The target is a DUF1801 domain-containing protein from Bacillales.

Target sequence: MFQAAARQPLFSFRMDLCISAQGVKMDPIREVIETLREIAKANMPGAHEFVYHDAINYKLHEASNRWICYITAHKNYVRLEFYFGANLSDPQKLLQGTGRRMRHVKIKTAEEARADEVAELIRQAWAEAQPIPADSPNENGLF

Starting minibinder sequence: MKEVKLNRELTDKELKEVFRGLIEKFGVNLSGLADQLIEIFGVNGVVVDDAIELFLSPVDEDQVDKVKEEVNKVLN

Here is the predicted structure of the unmutated complex.
Amino acid sequence: MFQAAARQPLFSFRMDLCISAQGVKMDPIREVIETLREIAKANMPGAHEFVYHDAINYKLHEASNRWICYITAHKNYVRLEFYFGANLSDPQKLLQGTGRRMRHVKIKTAEEARADEVAELIRQAWAEAQPIPADSPNENGLF
Amino acid sequence: MKEVKLNRELTDKELKEVFRGLIEKFGVNLSGLADQLIEIFGVNGVVVDDAIELFLSPVDEDQVDKVKEEVNKVLN
């Protein structure tokens, strides 16, 4: 037990990726996920974050049918998926996928996650999800 | 026809058949994915490529061709 970790920098096992006599460092994939969650919180204020089938999803709000994006872990990268990714402006060509609407970004490091272009994609997806004026009957998709 | 177009629109029944086949083939428990897509994209509004894109979340990316092959099998 790590009771000697007085300030709780790593007071329990999370993942064991780094060699350290005194503790455990967060693995790169988990670090990417946590970085993306921070960026999502900053750029989608008020979004409902929830887990579904081991993916961290974001909806417009808890009661909404408007799903925005999700985050999943793969062995060597994190996938940030946009349900309506085809609508996003992507001058740096980060988006992959050939779906009618869905696109994803592969992110391998926390530094890649912090790229301004990633935050911009999230901001665009958030803006697109906002309610259309009250006379719009079908708000579960942008098409 | 052997090749299903990626932009082919699926009825809700076809979508459920695709996910049932994929779940069985890959041994994953992802019940509810068809209903999720229907909620997001609308009744009879899901296309093959979006269904594949969602399914690849729990499956390794190097399985893309096998996923596409199974979709073709189910829909043909």

All structures and binding changes described here are computational predictions, not experimental observations.

## Mutant 1

The starting design is the first template, meaning the best design so far. Its Gln36 contacts target Tyr52, Trp67 and Tyr83, its Glu39 hydrogen-bonds to Trp67, and its Ile40 rests against Trp67, Tyr83 and Phe84. Give a verdict on Q36F/E39D/I40V: tighter, looser, or same binding?

Prediction: Much looser. No reliable pose emerges. Lost hydrogen bonds and thinner packing may both contribute.

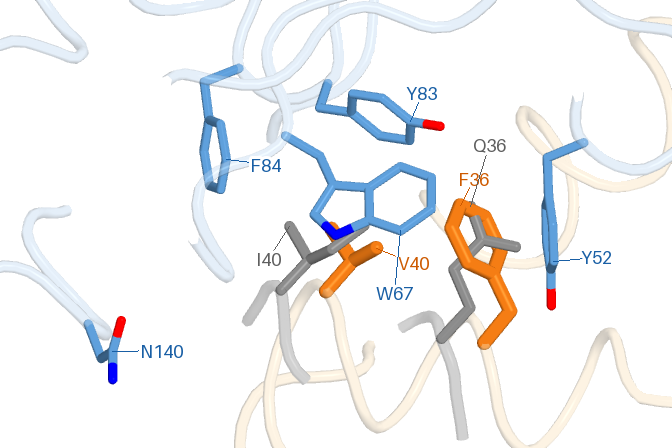
Q36F and I40V near target Tyr52, Trp67, Tyr83 and Phe84, with old side chains gray, new ones orange and target residues blue. Dashes in these pictures mark polar contacts in a single prediction; the text counts only contacts that most of the models share.

## Mutant 2

Binder Gly32 grazes target Tyr52, Ile40 meets the target's aromatic patch, and Asp49 hydrogen-bonds to target Thr98 and Gly99. How would you characterise the impact of G32H/I40V/D49K on the bound state?

Prediction: It is greatly destabilised, and the binder's placement is uncertain. Lysine cannot accept hydrogen bonds as aspartate does, which may be part of the cause.

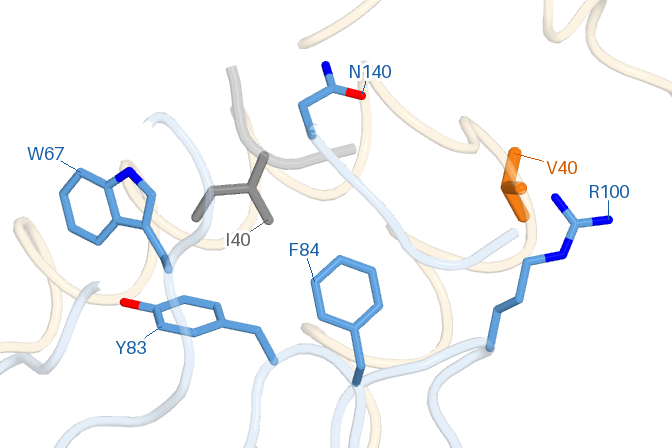
I40V laid onto the template's pose, near target Trp67, Tyr83 and Phe84.

## Mutant 3

Binder Leu30 leans on target His53, while Glu39 contacts target Asn65 and Trp67. Does L30I/E39N improve binding, or is it a liability?

Prediction: It's a liability. Ile30 only brushes His53, and Asn39, perhaps too short, has no lasting contact. New packing of binder Leu33 and Glu61 against target Tyr52 and Tyr77, respectively, apparently does not compensate.

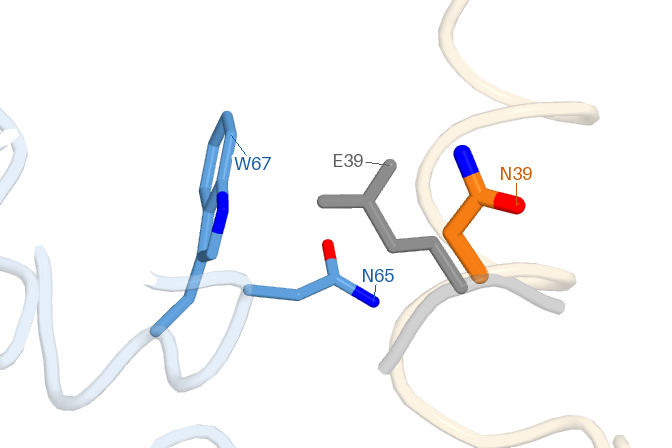
E39N with target Asn65 and Trp67.

## Mutant 4

The backbones of binder Ser31 and Gly45 hydrogen-bond to target His53 and Arg101, respectively, and Ser57 bonds to target Tyr70 and His74. Is binding tighter, looser, or the same with S31M/G45E/S57H?

Prediction: Much looser. Glu45 gains a salt bridge to Arg101, but the pose shifts, Met31 disengages, and binder His57 and Asp49 are left without hydrogen bonds to the target. Larger residues may fit poorly where the serines sit.

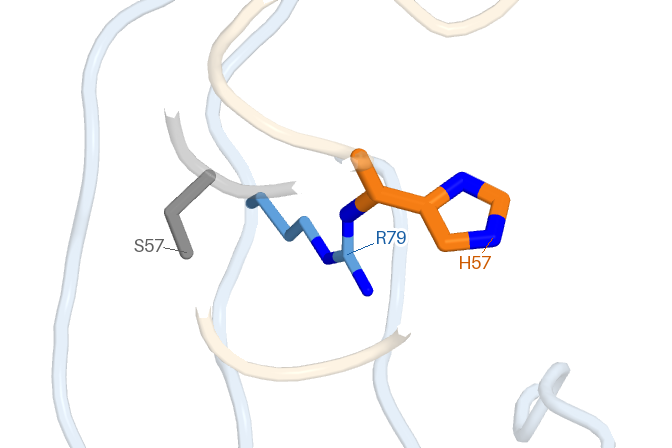
S57H near target Arg79, with the old binder laid onto the new pose.

## Mutant 5

In the binder's second helix, Ile40 and Phe41 together cover target Trp67, Tyr83, Phe84, Arg101 and Met102. What does I40V/F41L do to the bound state?

Prediction: It is strongly destabilised, with no dependable pose. Both side chains stay hydrophobic but shrink, so they may no longer fill this surface.

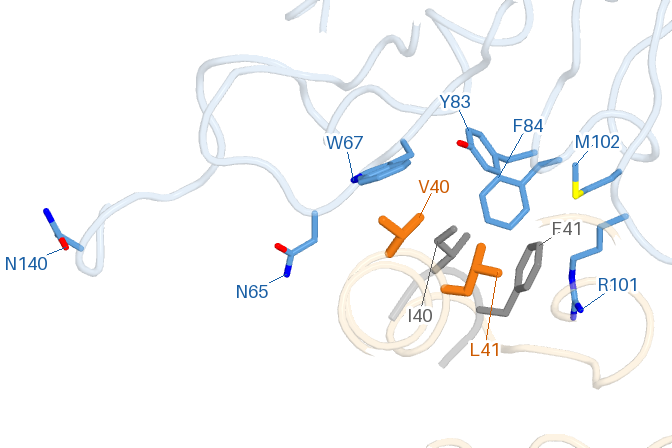
I40V/F41L among target Trp67, Tyr83, Phe84, Arg101 and Met102.

## Mutant 6

Binder Gly32, in a loop, lightly touches target Tyr52, and Ile40 sits against target Trp67, Tyr83 and Phe84. Is G32D/I40V an improvement or a liability?

Prediction: A liability. Val40 keeps the same partners and Asp32 meets target His53, but the pose moves and binder Leu30 and Ser31 lose their hold on His53. The disturbed loop may matter as well as the smaller valine.

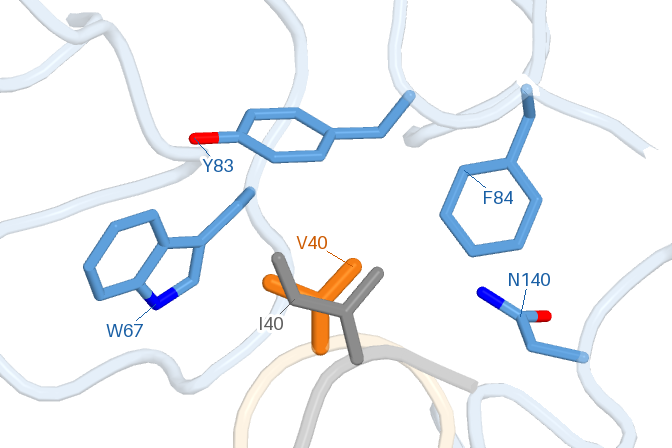
I40V beside target Trp67, Tyr83 and Phe84.

## Mutant 7

Binder Asn7 has no stable target contact, while Leu54, in the third helix, lies against target Tyr70 and Met102. Give a verdict on N7D/L54H: tighter, looser, or same binding?

Prediction: Tighter. His54 keeps that packing, reaches target Tyr83 and hydrogen-bonds to Tyr70. The Asp7 backbone bonds to target Arg100, and binder Ser57 to target Thr72. A polar ring plausibly suits the tyrosines, although neither change is tested alone. Both enter the template.

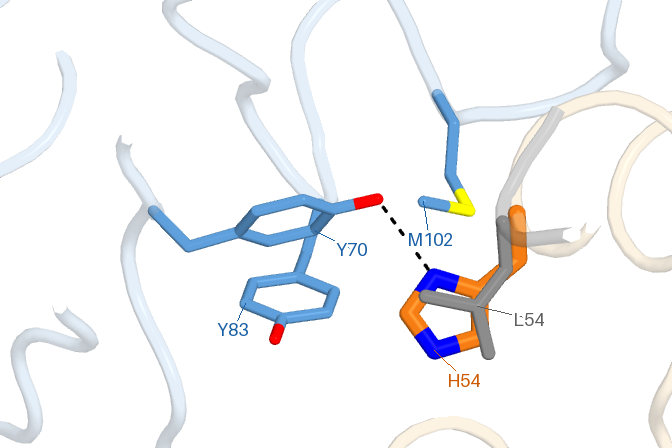
L54H with target Tyr70, Tyr83 and Met102.

## Mutant 8

Binder Leu56 skims target His74 and Arg79, and binder Val64 makes no persistent target contact. How would you characterise the impact of L56M/V64S on the bound state?

Prediction: It is greatly destabilised, and no pose is trustworthy. The interface contacts do not explain this. Serine might weaken the binder's own packing around its fourth helix.

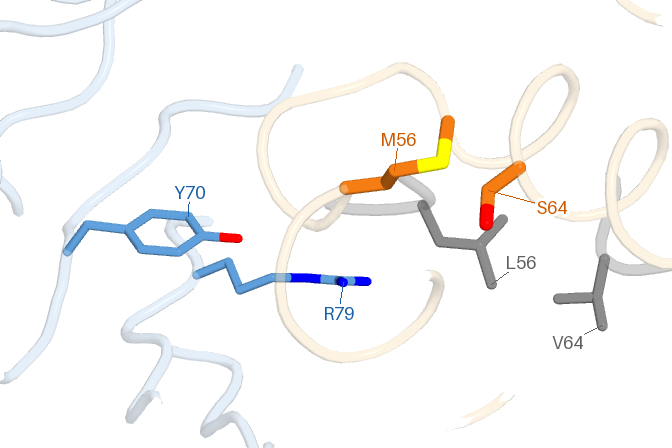
L56M/V64S laid onto the template's pose, with target Tyr70 and Arg79.

## Mutant 9

In this template, Asp49 rests on target Gly99, and Leu56 lies at the fringe of target His74 and Arg79. Does D49L/L56F improve binding, or is it a liability?

Prediction: It's a major liability. The binder cannot be placed reliably. Leucine may suit the target loop's polar backbone poorly, though the bulkier Phe56 could also contribute.

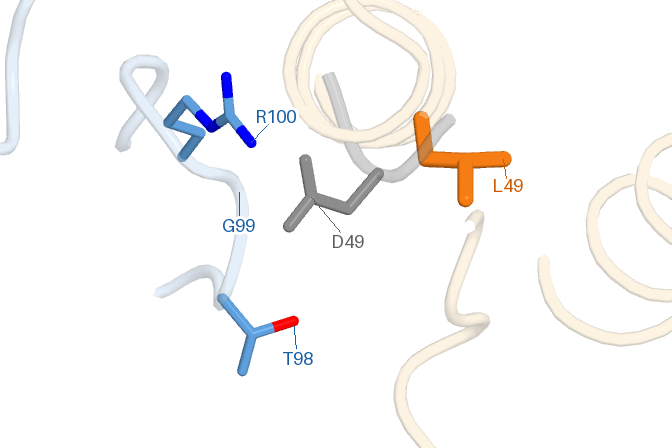
D49L laid onto the template's pose, beside target Thr98, Gly99 and Arg100.

## Mutant 10

Binder Glu39 hydrogen-bonds to target Trp67, and Ser57 to target Tyr70, Thr72 and His74. Does E39P/S57N leave binding tighter, looser, or the same?

Prediction: Far looser, with the pose unresolved. Proline may distort the second helix, and asparagine may not reproduce serine's close-range bonds.

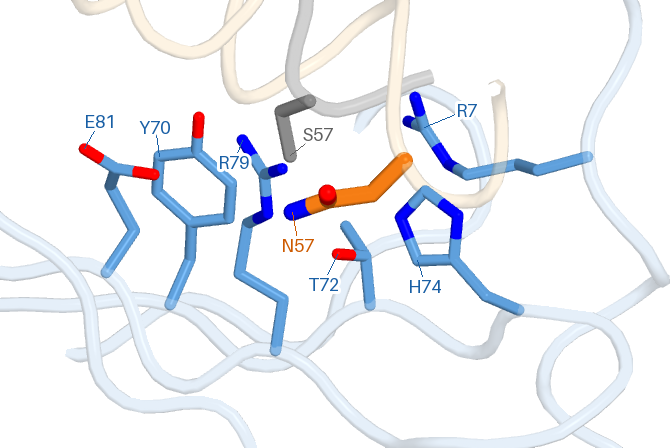
S57N laid onto the template's pose, near target Tyr70, Thr72 and His74.

## Mutant 11

Binder Phe41 nestles against target Tyr83, Phe84, Arg101 and Met102. Leu56 grazes target His74 and Arg79, and Pro58 touches target Arg7. How does F41Y/L56M/P58H affect the bound state?

Prediction: It is greatly stabilised. Tyr41 keeps the packing, except on Met102, and hydrogen-bonds to the Tyr83 backbone. Met56 and His58 touch the target only lightly. The backbones of binder Asn29 and Ser57 gain bonds to target His53 and Thr72, respectively, while some contacts lapse, including that of binder Asp7 with target Arg100.

The added hydroxyl is a plausible cause, but so is removing proline from the third helix. All three changes join the template.

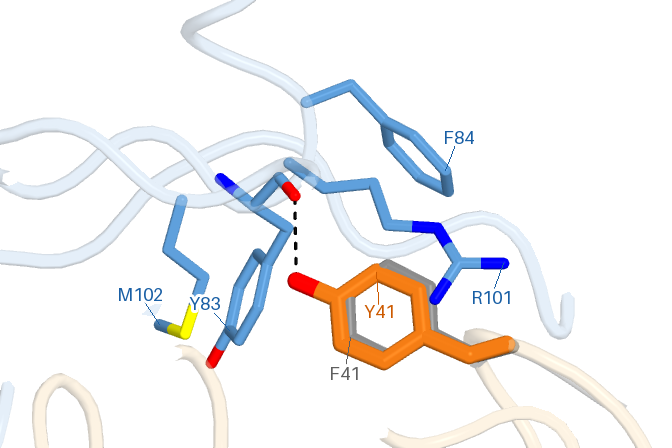
F41Y with target Tyr83, Phe84, Arg101 and Met102.

## Mutant 12

Binder Ser31 hydrogen-bonds to target His53, and Glu53 to target His104. Binder Asp50 bonds to the backbone of target Arg100, Arg101 and Met102 and forms a salt bridge with Arg101. Is S31T/D50E/E53D an improvement or a liability?

Prediction: A severe liability, leaving no credible pose. The charges are unchanged, which suggests that side-chain length and shape matter here.

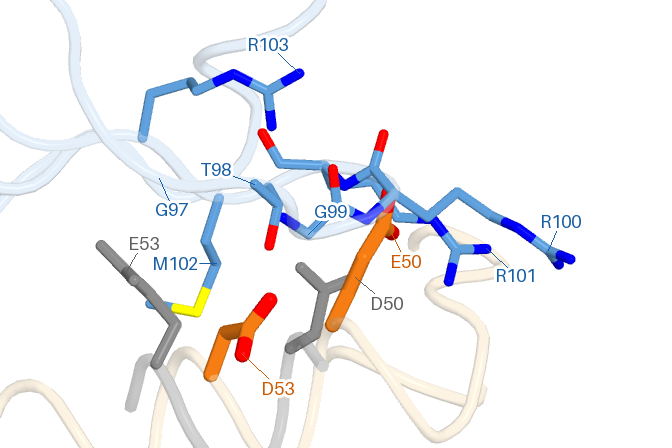
D50E and E53D laid onto the template's pose, along target Gly97 to Arg103.

## Mutant 13

Binder His58 brushes target His53, Ala55, Tyr70 and Thr72. Binder Glu61 hydrogen-bonds to target Tyr77 and pairs with Lys106. Give a verdict on H58M/E61R: tighter, looser, or same binding?

Prediction: Much looser. Neither new residue holds a contact, and binder Asn29 and Leu33 let go of target His53. Reversing the charge near Lys106 probably contributes.

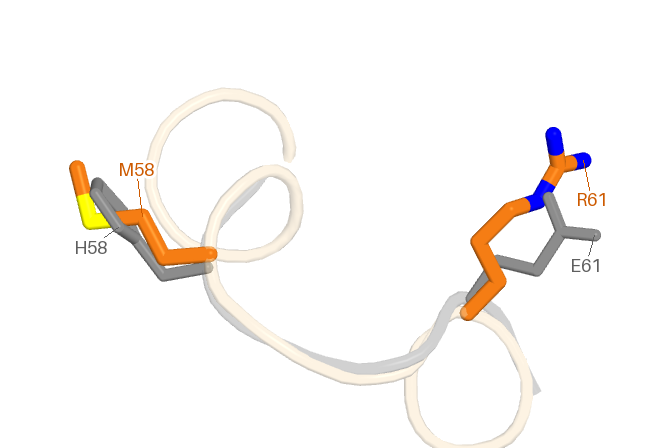
H58M/E61R, with the old binder laid onto the new pose.

## Mutant 14

Binder Glu9 forms a salt bridge with target Arg100, Ser57 bonds to target Tyr70, Thr72 and His74, and the binder's Val59 backbone also bonds to His74. What is the impact of E9P/S57R/V59A on the bound state?

Prediction: It is heavily destabilised, and its geometry is uncertain. Proline cannot keep the salt bridge, and arginine may crowd the serine's site.

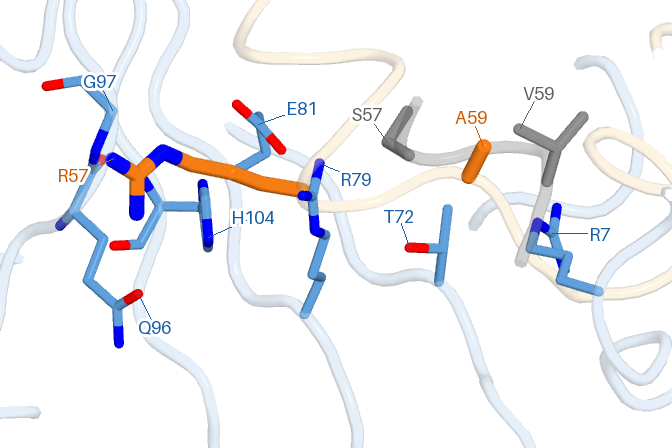
S57R and V59A laid onto the template's pose, near target Thr72, Arg79 and Glu81.

## Mutant 15

Binder Gln36 lies against target Tyr52 and Trp67, Tyr41 against target Phe84 and Arg101, and both hydrogen-bond to target Tyr83. Does Q36F/Y41K improve binding, or is it a liability?

Prediction: It's a large liability, with no convincing pose. Phenylalanine lacks glutamine's polar amide, and lysine may be repelled by Arg101.

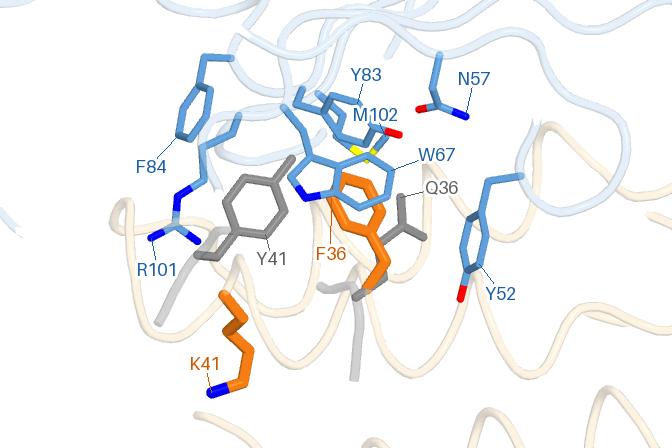
Q36F/Y41K laid onto the template's pose, with target Tyr52, Trp67, Tyr83, Phe84 and Arg101.

## Mutant 16

Binder Gln36 sits among target Tyr52, Trp67 and Tyr83, while the Gly45 backbone bonds to target Arg101. Is binding tighter, looser, or the same with Q36W/G45Q?

Prediction: Far looser. The binder finds no clear placement. Tryptophan may be too bulky, and the binder's loop may need glycine's flexibility.

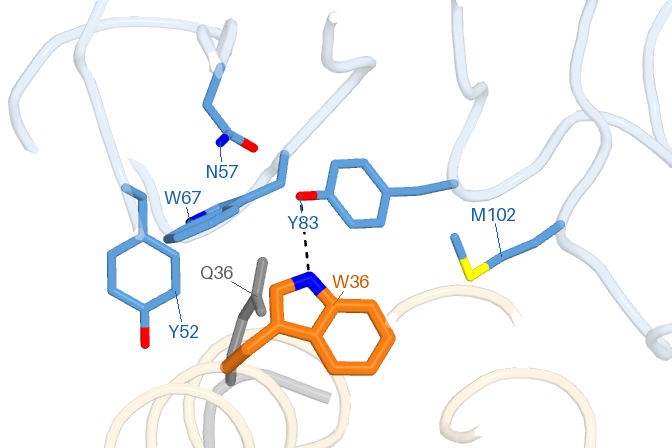
Q36W near target Tyr52, Trp67 and Tyr83.

## Mutant 17

Binder Ile40 and Tyr41 share target Tyr83 and Phe84, and reach target Trp67 and Arg101, respectively. How would you characterise the impact of I40W/Y41L on the bound state?

Prediction: It is greatly destabilised. Trp40 keeps Trp67 and Tyr83 but misses Phe84, and Leu41 disengages. Binder Glu9 and Asn29 also lose their links to the target. A larger ring at position 40 apparently cannot replace the one at 41.

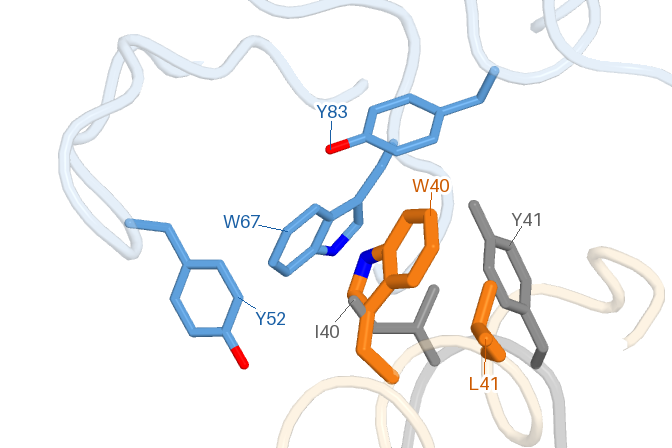
I40W/Y41L near target Tyr52, Trp67 and Tyr83, with the old binder laid onto the new pose.

## Mutant 18

Binder Asp49 hydrogen-bonds to target Thr98 and Gly99, and Glu61 engages target Tyr77 and Lys106. Is D49S/E61D an improvement or a liability?

Prediction: A major liability, without a reliable pose. The shorter side chains may not reach their partners.

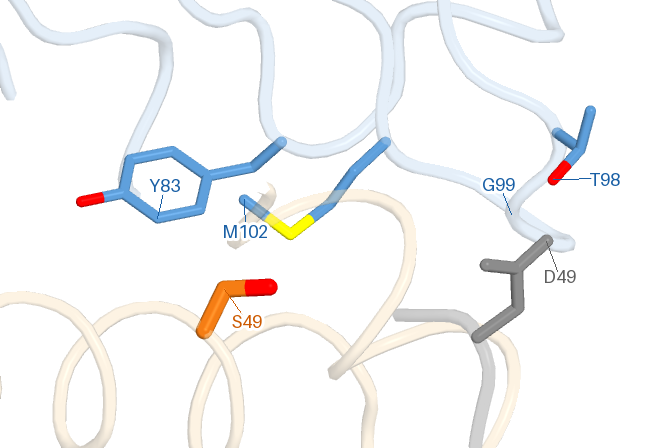
D49S laid onto the template's pose, near target Thr98, Gly99 and Met102.

## What the predictions favor

The best design is mutant 11, which carries N7D/F41Y/L54H/L56M/P58H and is predicted to bind far better than the start.

Final sequence: MKEVKLDRELTDKELKEVFRGLIEKFGVNLSGLADQLIEIYGVNGVVVDDAIEHFMSHVDEDQVDKVKEEVNKVLN

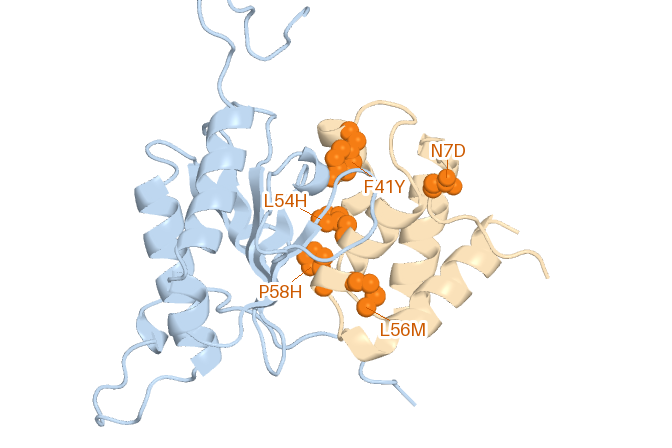
The final complex, with the target pale blue, the binder pale orange and side chains that differ from the start as orange spheres.

Against the target's aromatic patch of Tyr52, Trp67, Tyr83 and Phe84, the predictions favor a helix combining packing with hydrogen bonds: an amide at binder position 36, glutamate at 39, isoleucine at 40 and an aromatic ring at 41, tyrosine in the best design.

The target loop from Thr98 to Met102 is best matched by acids, with binder Asp49 and Asp50 bonding to its backbone and Glu9 pairing with target Arg100. Along the target's strands, the favored binder offers a polar ring at 54 and a small hydroxyl at 57 to Tyr70, a glutamate at 53 to His104, and another at 61 to Tyr77 and Lys106.

Because every mutant combines changes, rules for single positions remain inferences. The predictions disfavor reversing or resizing the interface acids, placing aromatics at binder position 36, removing the ring at 41, enlarging Ser57, and disturbing the binder loop that holds target His53.